# Minibinder changes at the histidine site of a Lactobacillus PTS EIIA protein

A lone histidine sat among the hydrophobic strand residues of this site, flanked by helices and a lysine-rich edge. The target was a PTS EIIA type-2 domain-containing protein from Lactobacillus. Nothing was tested at the bench: all structures and binding outcomes were computed.

Target sequence: MNEILLKSCDFDVTDQKAAFKIVADIVASKMFVSKATVLKSLSTREKIANTALVKGIAIPHIILESDFTPWLLILKSKILIADWDCLDDSKVNTLICLVVPKIIKKSNKSFKKIIQIIDKLANDTVIAKINKAESATEIVQILKR

Starting binder: MAKKDEFDFEKAYKALAKLKKEYIKEYRKTDDKEAKEEIKRQFYDDMKAAFFGKDDPDDRQFFRFFLILFMRR

A model of the two together, with the target as the first chain:
């Protein structure tokens, strides 16, 4: 079973647009697509419903046309993203970005792993560990457990 | 063009956008806390019905995944 690619980055960003530009730079480079394509995908998803959840965590989505193994991008900001509010009124400082193909089989092993990882965010103990984490690398280790 | 064994992110987003508009409209009509909770529950049920199987365990896990992404906590 192939391991899900988890990439981590620590940044200090003050607003959602700046966060999305950083996400787009990383994803566009890795997936060999334009930044504009990634930004459009992020914006399209965000306009439907705020991807910020609770306790400073957001789960942005990037859908790309090609068929590829889905992966997660973990970003942590040391400062709060001032214009990006979670459902509990906390400010976002942690992004768990989904990078997925447009259509995917429910039986896909990597997709099932991503679903399992995201399901961990329903656990308050996991959320507390993420909030105490000092780096995106530490968050990756928490989600792998 | 999503088949039974496939998940279509784009189709899910379009359905969510439609239901969100209806949910917000109904939510704004009342200040009653219990009525607001019922409206929220109706939204979850409508999303579940639109894209997820009723009794399929895999669809329930995908529904939890979807709830975490859009509505939960």
């Amino acid at each position: 079973m192939n391991e899900i690619l988890l990439k981590s980055c620590d940044f200090d960003v003050t607003d959602q647009k700046a966060a999305f530009k950083i996400v787009a730079d990383i994803v566009a480079s890795k997936m060999f697509v334009s930044k504009a394509t990634v930004l459009k995908s992020l914006s399209t998803r965000e306009k439907i419903a705020n991807t910020a959840l609770v306790k400073g965590i957001a789960i942005p989505h990037i859908i790309l046309e090609s068929d590829f193994t889905p992966w997660l991008l973990i970003l942590k900001s040391k400062i709060l993203i001032a214009d990006w509010d979670c459902l509990d009124d906390s400010k976002v400082n942690t992004l768990i970005c989904l990078v997925v193909p447009k259509i995917i089989k429910k039986s896909n092993k990597s997709f099932k792993k991503i679903i399992q990882i995201i399901d961990k965010l329903a656990n308050d103990t996991v959320i507390a560990k993420i909030n105490k984490a000092e780096s995106a690398t530490e968050i990756v280790q928490i989600l792998k457990r | 063009m999503a088949k039974k064994d496939e998940f279509d992110f784009e189709k899910a987003y379009k359905a969510l956008a439609k239901l969100k508009k209806e949910y917000i409209k109904e939510y704004r009509k009342t200040d009653d806390k219990e009525a607001k909770e019922e409206i929220k529950r109706q939204f979850y049920d409508d999303m579940k019905a639109a894209f997820f199987g009723k009794d399929d365990p895999d669809d329930r896990q995908f529904f939890r995944f979807f709830l975490i992404l859009f509505m939960r906590r």

In the 73-residue starting binder, a short strand paired with the target's backbone at Ile104. Helix 1 lay against target Ile48, Ile63 and the histidine, His61, while helix 3 covered target Phe111, Ile115 and Ile118. A script chose the changes, making each candidate from the best binder so far, called the current lead.

## Glu6Lys/Pro57Glu/Phe62Leu/Arg73Gln

On the binder's strand, Glu6 touched target Ile103 and Lys105. In helix 3, Pro57 had no lasting contact and Phe62 lay against target Phe111 and Ile115. The terminal Arg73 formed a salt bridge with target Asp124.

Predicted binding after these changes was stronger, and the candidate became the current lead. Lys6 kept target Ile103, Glu57 stayed free, Leu62 met target Lys106 and Phe111, and Gln73 reached target Leu87. Binder Arg72 gained a contact with target Val54 and a hydrogen bond to the backbone of target Leu121. A better-seated tail may have helped, but no single change could be credited.

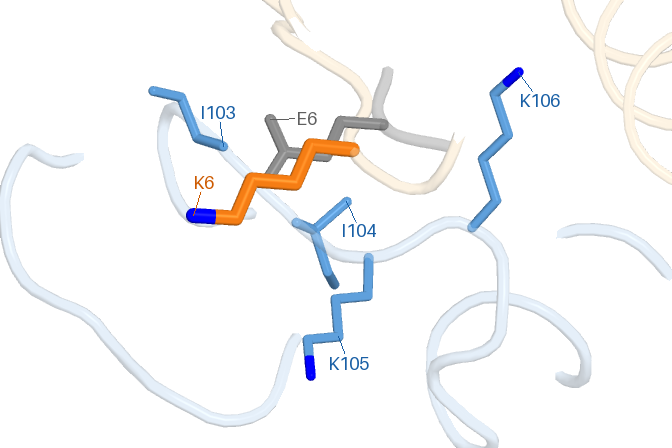
Glu6Lys, with the old side chain gray, the new one orange, and target Ile103, Ile104, Lys105 and Lys106 blue. Only one of the repeated predictions is pictured each time, with dashes for its possible hydrogen bonds; the description keeps to bonds found in a majority of the models.

## Asp8Leu/Phe70Lys

Binder Asp8, on the strand, touched target Ile103, and Phe70 in helix 3 rested on target Arg45 and Ala49.

Carrying these changes, the binder was predicted to interact far more weakly than the current lead, which stayed. It could not be placed reliably on the target. One possible cause was a positive lysine replacing an aromatic ring beside target Arg45.

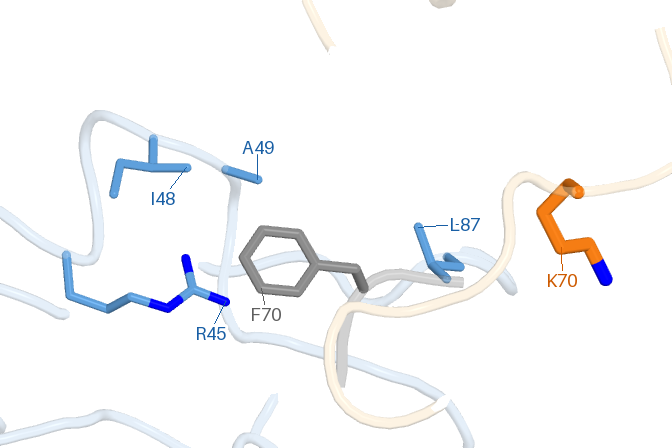
Phe70Lys, overlaid on the earlier pose, near target Arg45, Ile48, Ala49 and Leu87.

## Lys6Leu/Asp8Trp

The binder's strand residues Lys6 and Asp8 both leaned on target Ile103.

The candidate showed a loss of predicted affinity and was dropped. Both new side chains kept that contact, and Leu6 added target Lys105, but binder Glu10 no longer lay against target Lys102, and binder Leu69 left target Leu98. Extra hydrophobic bulk on the strand may have shifted the fit elsewhere.

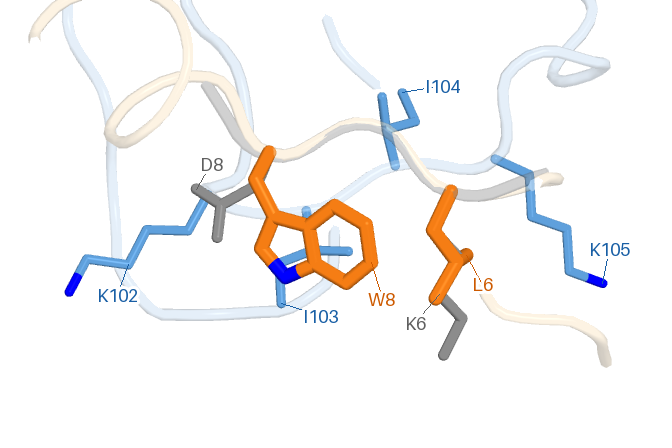
Lys6Leu/Asp8Trp beside target Lys102, Ile103, Ile104 and Lys105.

## Arg64Ile/Phe65Glu

In binder helix 3, Arg64 formed a salt bridge with target Asp119, and Phe65 covered target Ile115 and Ile118.

With this pair, modelled binding came out far weaker than for the current lead, and neither change was kept. No dependable bound arrangement emerged. Removing a charge pair and putting a carboxylate against hydrophobic surface could both have been costly.

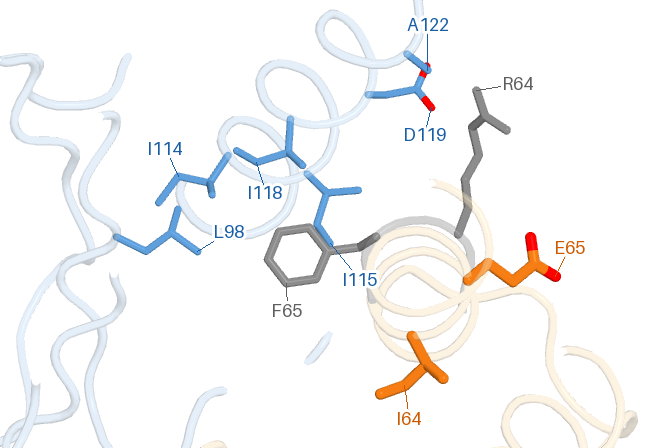
Arg64Ile/Phe65Glu, overlaid on the earlier pose, near target Ile115, Ile118 and Asp119.

## Lys6Glu/Asp58Gly

Binder Lys6 touched target Ile103. Asp58, early in helix 3, lay against target Lys106 and paired its charge with target Lys112.

Predicted binding after the changes was about the same, so the current lead stood. Glu6 still touched target Ile103, while Gly58 had no stable partner. This suggested that neither the charge at position 6 nor that salt bridge was essential.

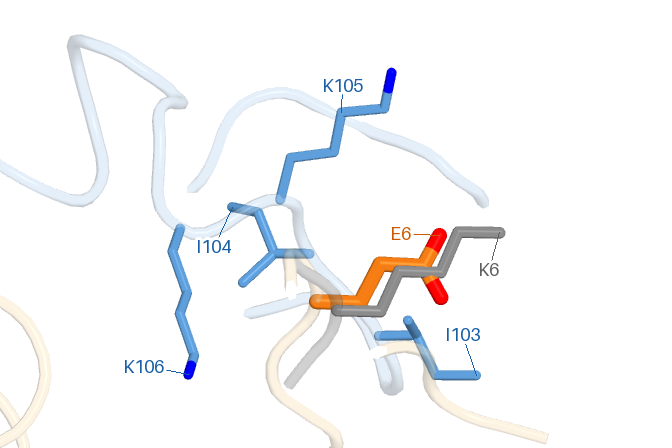
Lys6Glu beside target Ile103, Ile104, Lys105 and Lys106.

## Leu62Glu/Phe70Val

In binder helix 3, Leu62 contacted target Lys106 and Phe111, and Phe70 contacted target Arg45 and Ala49.

The binder carrying both changes formed a weaker predicted interaction than the current lead and was set aside. Its position on the target was uncertain. A charge beside target Phe111, the loss of the ring at binder position 70, or both may have been responsible.

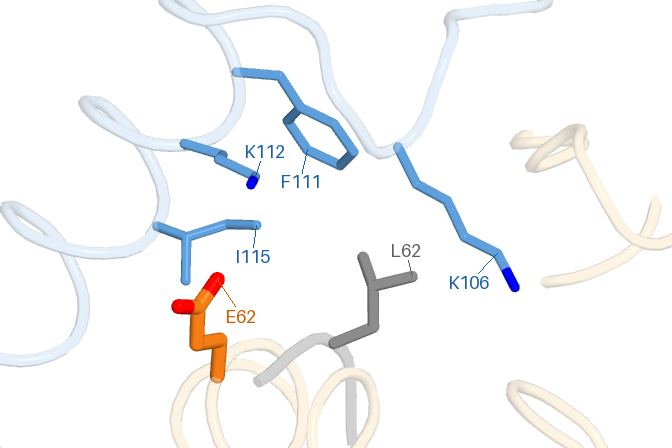
Leu62Glu, overlaid on the earlier pose, near target Lys106, Phe111, Lys112 and Ile115.

## Asp5Ile/Phe70Val

Binder Asp5, in the loop before the strand, shared a backbone hydrogen bond with target Lys106. Phe70 rested on target Arg45 and Ala49.

This candidate lost predicted affinity and was not kept. Ile5 preserved the backbone bond, but Val70 only grazed target Arg45. Both valine-containing candidates had fared worse, hinting that it was too short to replace the ring, although it was never tried alone.

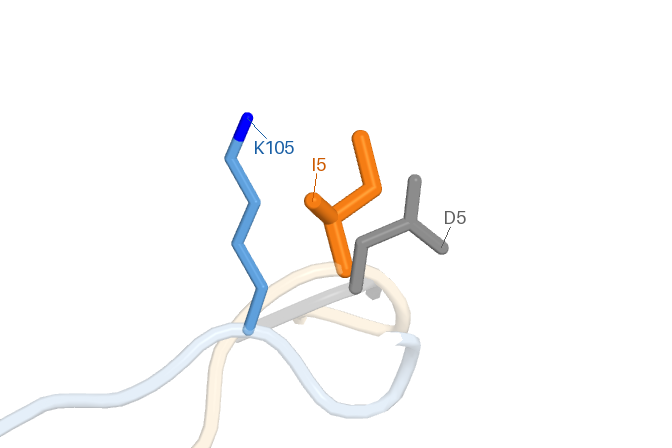
Asp5Ile beside target Lys105.

## Tyr13Ser/Leu69Ile

In binder helix 1, Tyr13 pressed against target Arg45, His61 and Ile63 and hydrogen-bonded to the histidine. Leu69 in helix 3 touched target Ile59, Leu98 and Ile118.

With these changes, computed binding came out far stronger, making this the current lead. Ser13 kept only the bond to target His61, and Ile69 kept only target Ile59. Elsewhere, binder Asp5 and Glu10 gained hydrogen bonds to the target's backbone at Lys106 and Lys102, respectively. Less bulk near the histidine may have let the binder settle against the target's strand, though the two changes were not separated.

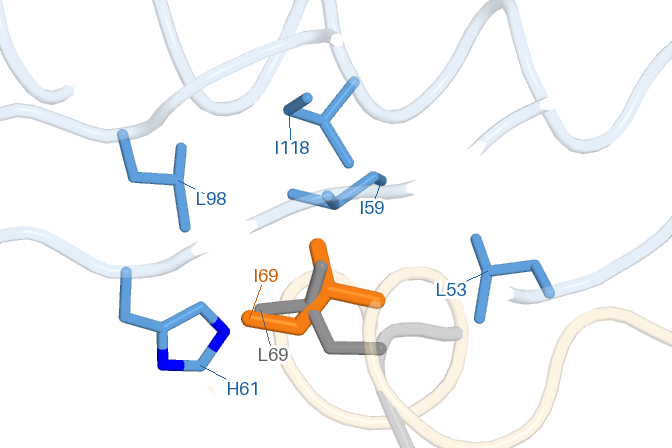
Leu69Ile among target Leu53, Ile59, His61, Leu98 and Ile118.

## Lys14Val/Ile24Val

In binder helix 1, Lys14 only brushed target Ile48, and Ile24 skimmed target Asn50 and Leu87.

Predicted affinity was roughly level with the current lead, which was retained. Val14 settled on target Ile48 and Val24 on target Leu87, while binder Phe65 lost target Phe111. The gains and the loss may have cancelled.

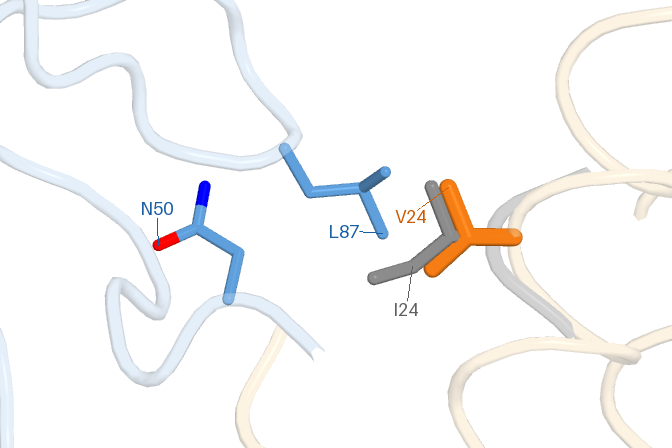
Ile24Val beside target Asn50 and Leu87.

## Phe9Tyr/Glu10Tyr

At the start of binder helix 1, Phe9 nestled among target Ile63, Val100, Ile104 and Phe111. Glu10 touched target Ile63 and formed a salt bridge with target Lys102.

With two tyrosines, modelled binding came out about equal, and the current lead stayed. Both kept their positions' backbone bonds to target Lys102. Tyr9 lost only target Phe111, and Tyr10 kept the packing without the salt bridge. Packing and backbone pairing apparently mattered more here than charge.

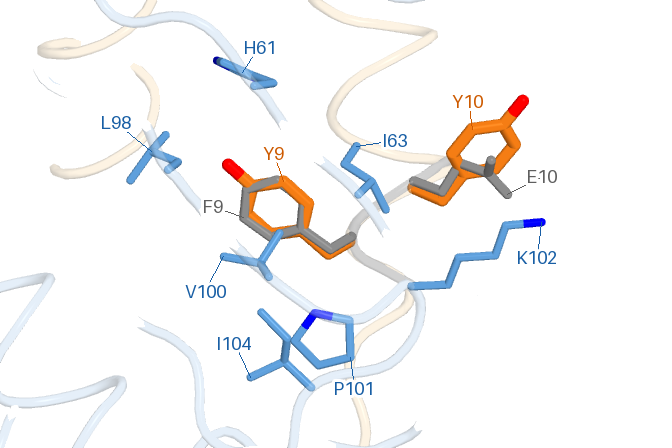
Phe9Tyr/Glu10Tyr near target Ile63, Val100, Lys102 and Ile104.

## Glu10Asp/Ala17Arg

Binder Glu10 touched target Ile63 and held target Lys102 through both backbone and side chain. Further along helix 1, Ala17 faced target Arg45 and Ile48.

Predicted binding after these changes was far weaker, and they were discarded. Asp10 still touched target Lys102 but lost the backbone bond and salt bridge, while Arg17 scarcely met target Ile48. The shorter acid may have lacked reach, and a long positive side chain probably fitted poorly near target Arg45.

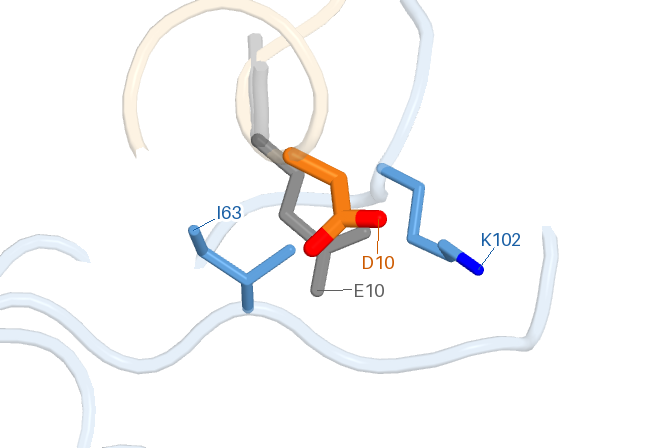
Glu10Asp beside target Ile63 and Lys102.

## Lys14Leu/Leu67Gln

Binder Lys14 made only glancing contact with target Ile48, and Leu67 in helix 3 had no regular partner on the target.

Carrying this pair, the binder formed a stronger predicted interaction and became the current lead. Leu14 spread over target Thr44, Arg45 and Ile48, while Gln67 stayed off the interface. Leucine plausibly covered this target helix better than lysine or the shorter valine had, although a contribution from Gln67 could not be excluded.

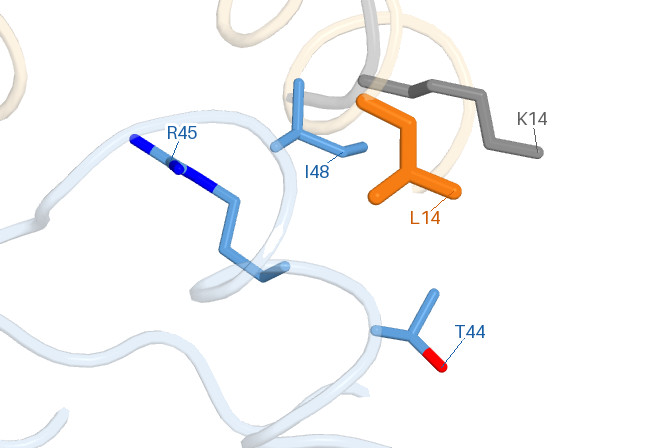
Lys14Leu beside target Thr44, Arg45 and Ile48.

## Phe7Leu/Lys20Phe

On the binder's strand, Phe7 paired with the backbone of target Ile104 and lay against that residue and target Lys106. Lys20 in helix 1 touched target Ala49 and hydrogen-bonded to the backbone of target Asn50.

The result was a loss of predicted affinity, leaving the current lead in place. Leu7 kept the backbone pairing but shifted to target Phe111. Phe20 touched target Ala49 and Leu87, but its ring could not replace lysine's hydrogen bond. Several binder contacts with target Lys106 also disappeared, which may have contributed.

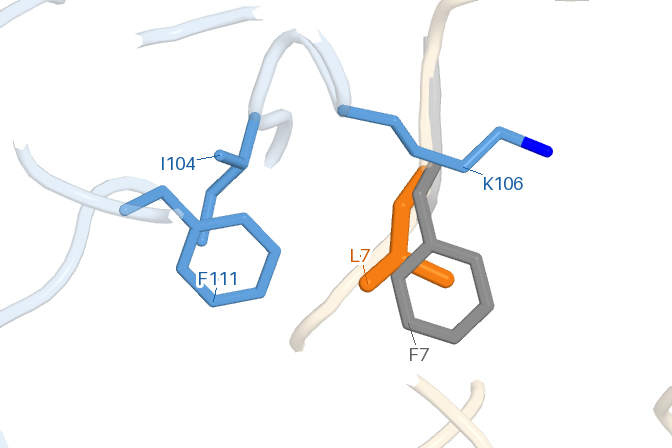
Phe7Leu among target Ile104, Lys106 and Phe111.

## Arg64Tyr/Ile69Ala

In binder helix 3, Arg64 paired with target Asp119, and Ile69 sat on target Ile59 and Leu98.

With these changes, computed binding came out far weaker than for the current lead, and both were dropped. Tyr64 found no lasting contact, and Ala69 hardly reached target Leu53, Ile59 and Ile118. The helix had probably lost both a charged anchor and a hydrophobic one.

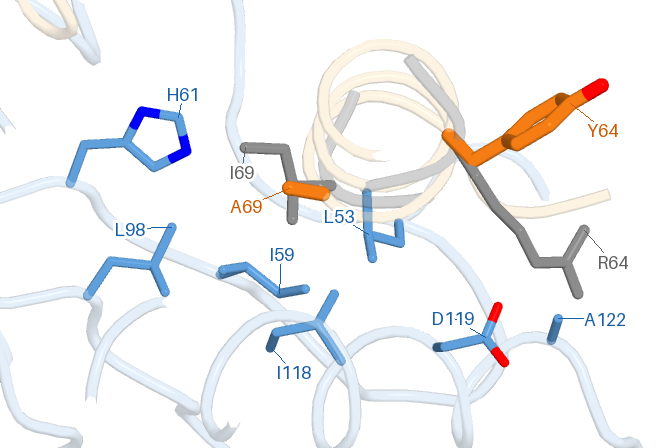
Arg64Tyr/Ile69Ala near target Ile59, Leu98, Ile118 and Asp119.

## Ala17Leu/Arg28Ala

In binder helix 1, Ala17 sat against target Arg45 and Ile48, while Arg28 only skirted target Cys86, Leu87 and Asp89.

Predicted binding after this pair was far weaker, so it was not adopted. Leu17 kept the same partners, and Ala28 had no steady ones. Binder Ser13 lost its bond to target His61, and binder Phe9 left target Phe111. Leucine may have wedged the helix away, consistent with the earlier arginine at position 17, though neither was tried alone.

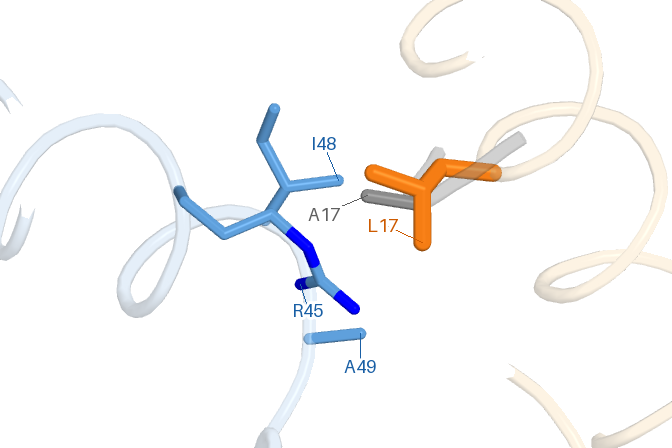
Ala17Leu beside target Arg45, Ile48 and Ala49.

## Phe7Tyr/Arg64Val/Ile68Leu/Gln73Tyr

Binder Phe7 lay along target Ile104 and Lys106, and Arg64 paired with target Asp119. Ile68 in helix 3 touched target Ile118, Asp119 and Ala122, and the terminal Gln73 grazed target Val54.

Carrying all four changes, the binder was predicted to interact far more weakly than the current lead, which remained. Tyr7 kept its backbone bond but no longer rested on target Ile104. Leu68 held the same partners, Tyr73 had none, and Val64 scarcely reached target Asp119. The missing salt bridge was a likely contributor, since every candidate replacing Arg64 had fared far worse.

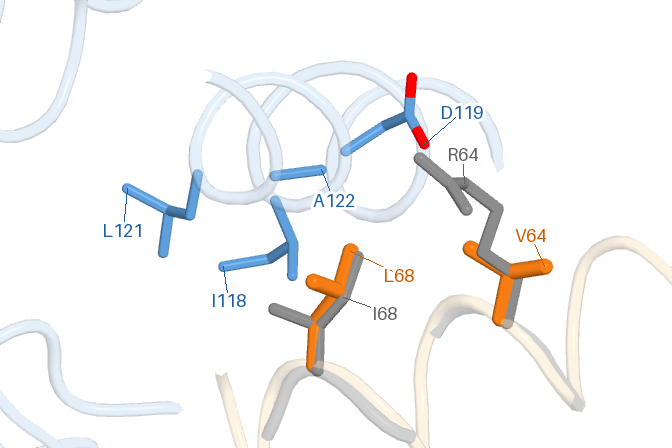
Arg64Val/Ile68Leu near target Ile118, Asp119, Leu121 and Ala122.

## Lys6Glu/Phe9Gln

Binder Lys6 touched target Ile103, and Phe9 filled the space among target Ile63, Val100, Ile104 and Phe111.

This candidate lost predicted affinity and was set aside. Glu6 kept its contact. Gln9 gained a hydrogen bond to the backbone of target Pro101 but lost target Ile63 and Phe111. Since Lys6Glu had been tolerated earlier, the likelier cause was a polar amide replacing a ring in hydrophobic surroundings.

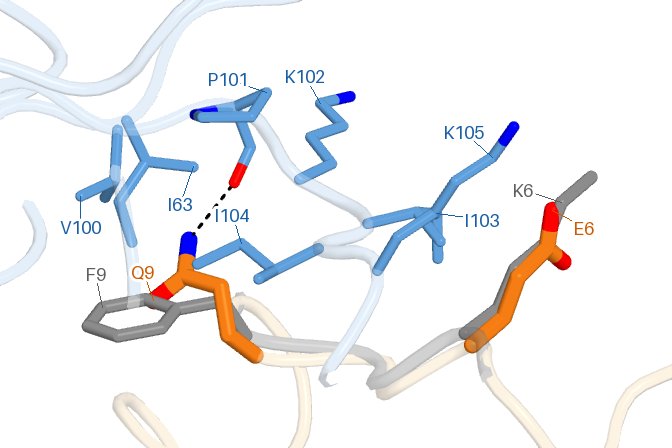
Lys6Glu/Phe9Gln near target Ile63, Val100, Pro101, Ile103 and Ile104.

## Phe65Glu/Ile69Met

In binder helix 3, Phe65 was surrounded by target Leu98, Phe111, Ile114, Ile115 and Ile118. Ile69 touched target Ile59 and Leu98.

With this pair, modelled binding came out far weaker, and the current lead was kept. Met69 reached target Ile59 and Ile118. Glu65 retained only target Ile115 and sat near the like charge of target Asp119. Lost hydrophobic packing and repulsion probably both counted, in line with the earlier Phe65Glu candidate.

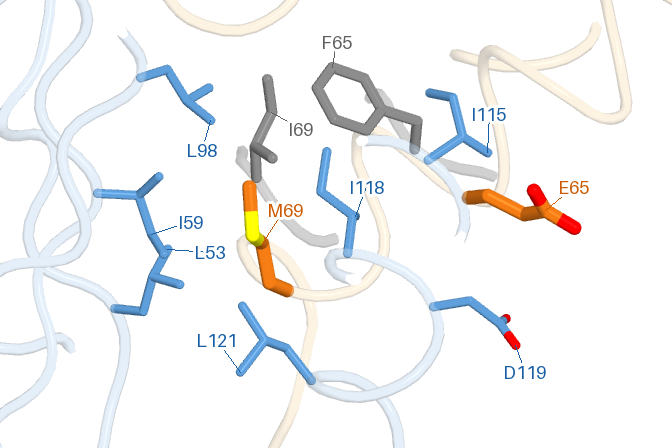
Phe65Glu/Ile69Met near target Ile59, Leu98, Ile115, Ile118 and Asp119.

## The resulting binder

The best design came from the Lys14Leu/Leu67Gln candidate. It carried Glu6Lys/Tyr13Ser/Lys14Leu/Pro57Glu/Phe62Leu/Leu67Gln/Leu69Ile/Arg73Gln, had a confidently modelled interface, and was predicted to bind far better than the start.

Final sequence: MAKKDKFDFEKASLALAKLKKEYIKEYRKTDDKEAKEEIKRQFYDDMKAAFFGKDDEDDRQLFRFFQIIFMRQ

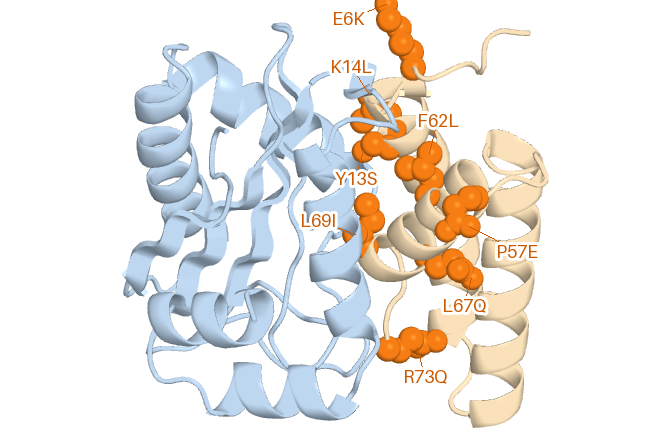
The whole final complex, with the target pale blue, the binder pale orange, and side chains that differ from the start as orange spheres.

## What the predictions favored

Because changes always came in groups, these preferences were inferences. Along target Lys102 to Lys106, the predictions favored backbone hydrogen bonds from binder positions 5, 7, 9 and 10. The best designs kept Phe7 and an aromatic ring at position 9, while position 6 tolerated either charge.

In binder helix 1, they favored a small hydrogen-bonding residue at 13 facing target His61, with leucine at 14 and alanine at 17 against target Arg45 and Ile48. In helix 3, they favored Leu62 beside target Phe111, Arg64 paired with target Asp119, Phe65 in the hydrophobic patch around target Ile115 and Ile118, a branched hydrophobic residue at 69 on target Ile59, and Phe70 over target Arg45.

The predictions argued against acids at binder positions 62 and 65, bulk at 17, a polar amide at 9, and large hydrophobic residues at both 6 and 8. They also disfavored shortening Glu10 or Ile69 and replacing Arg64 or Phe70.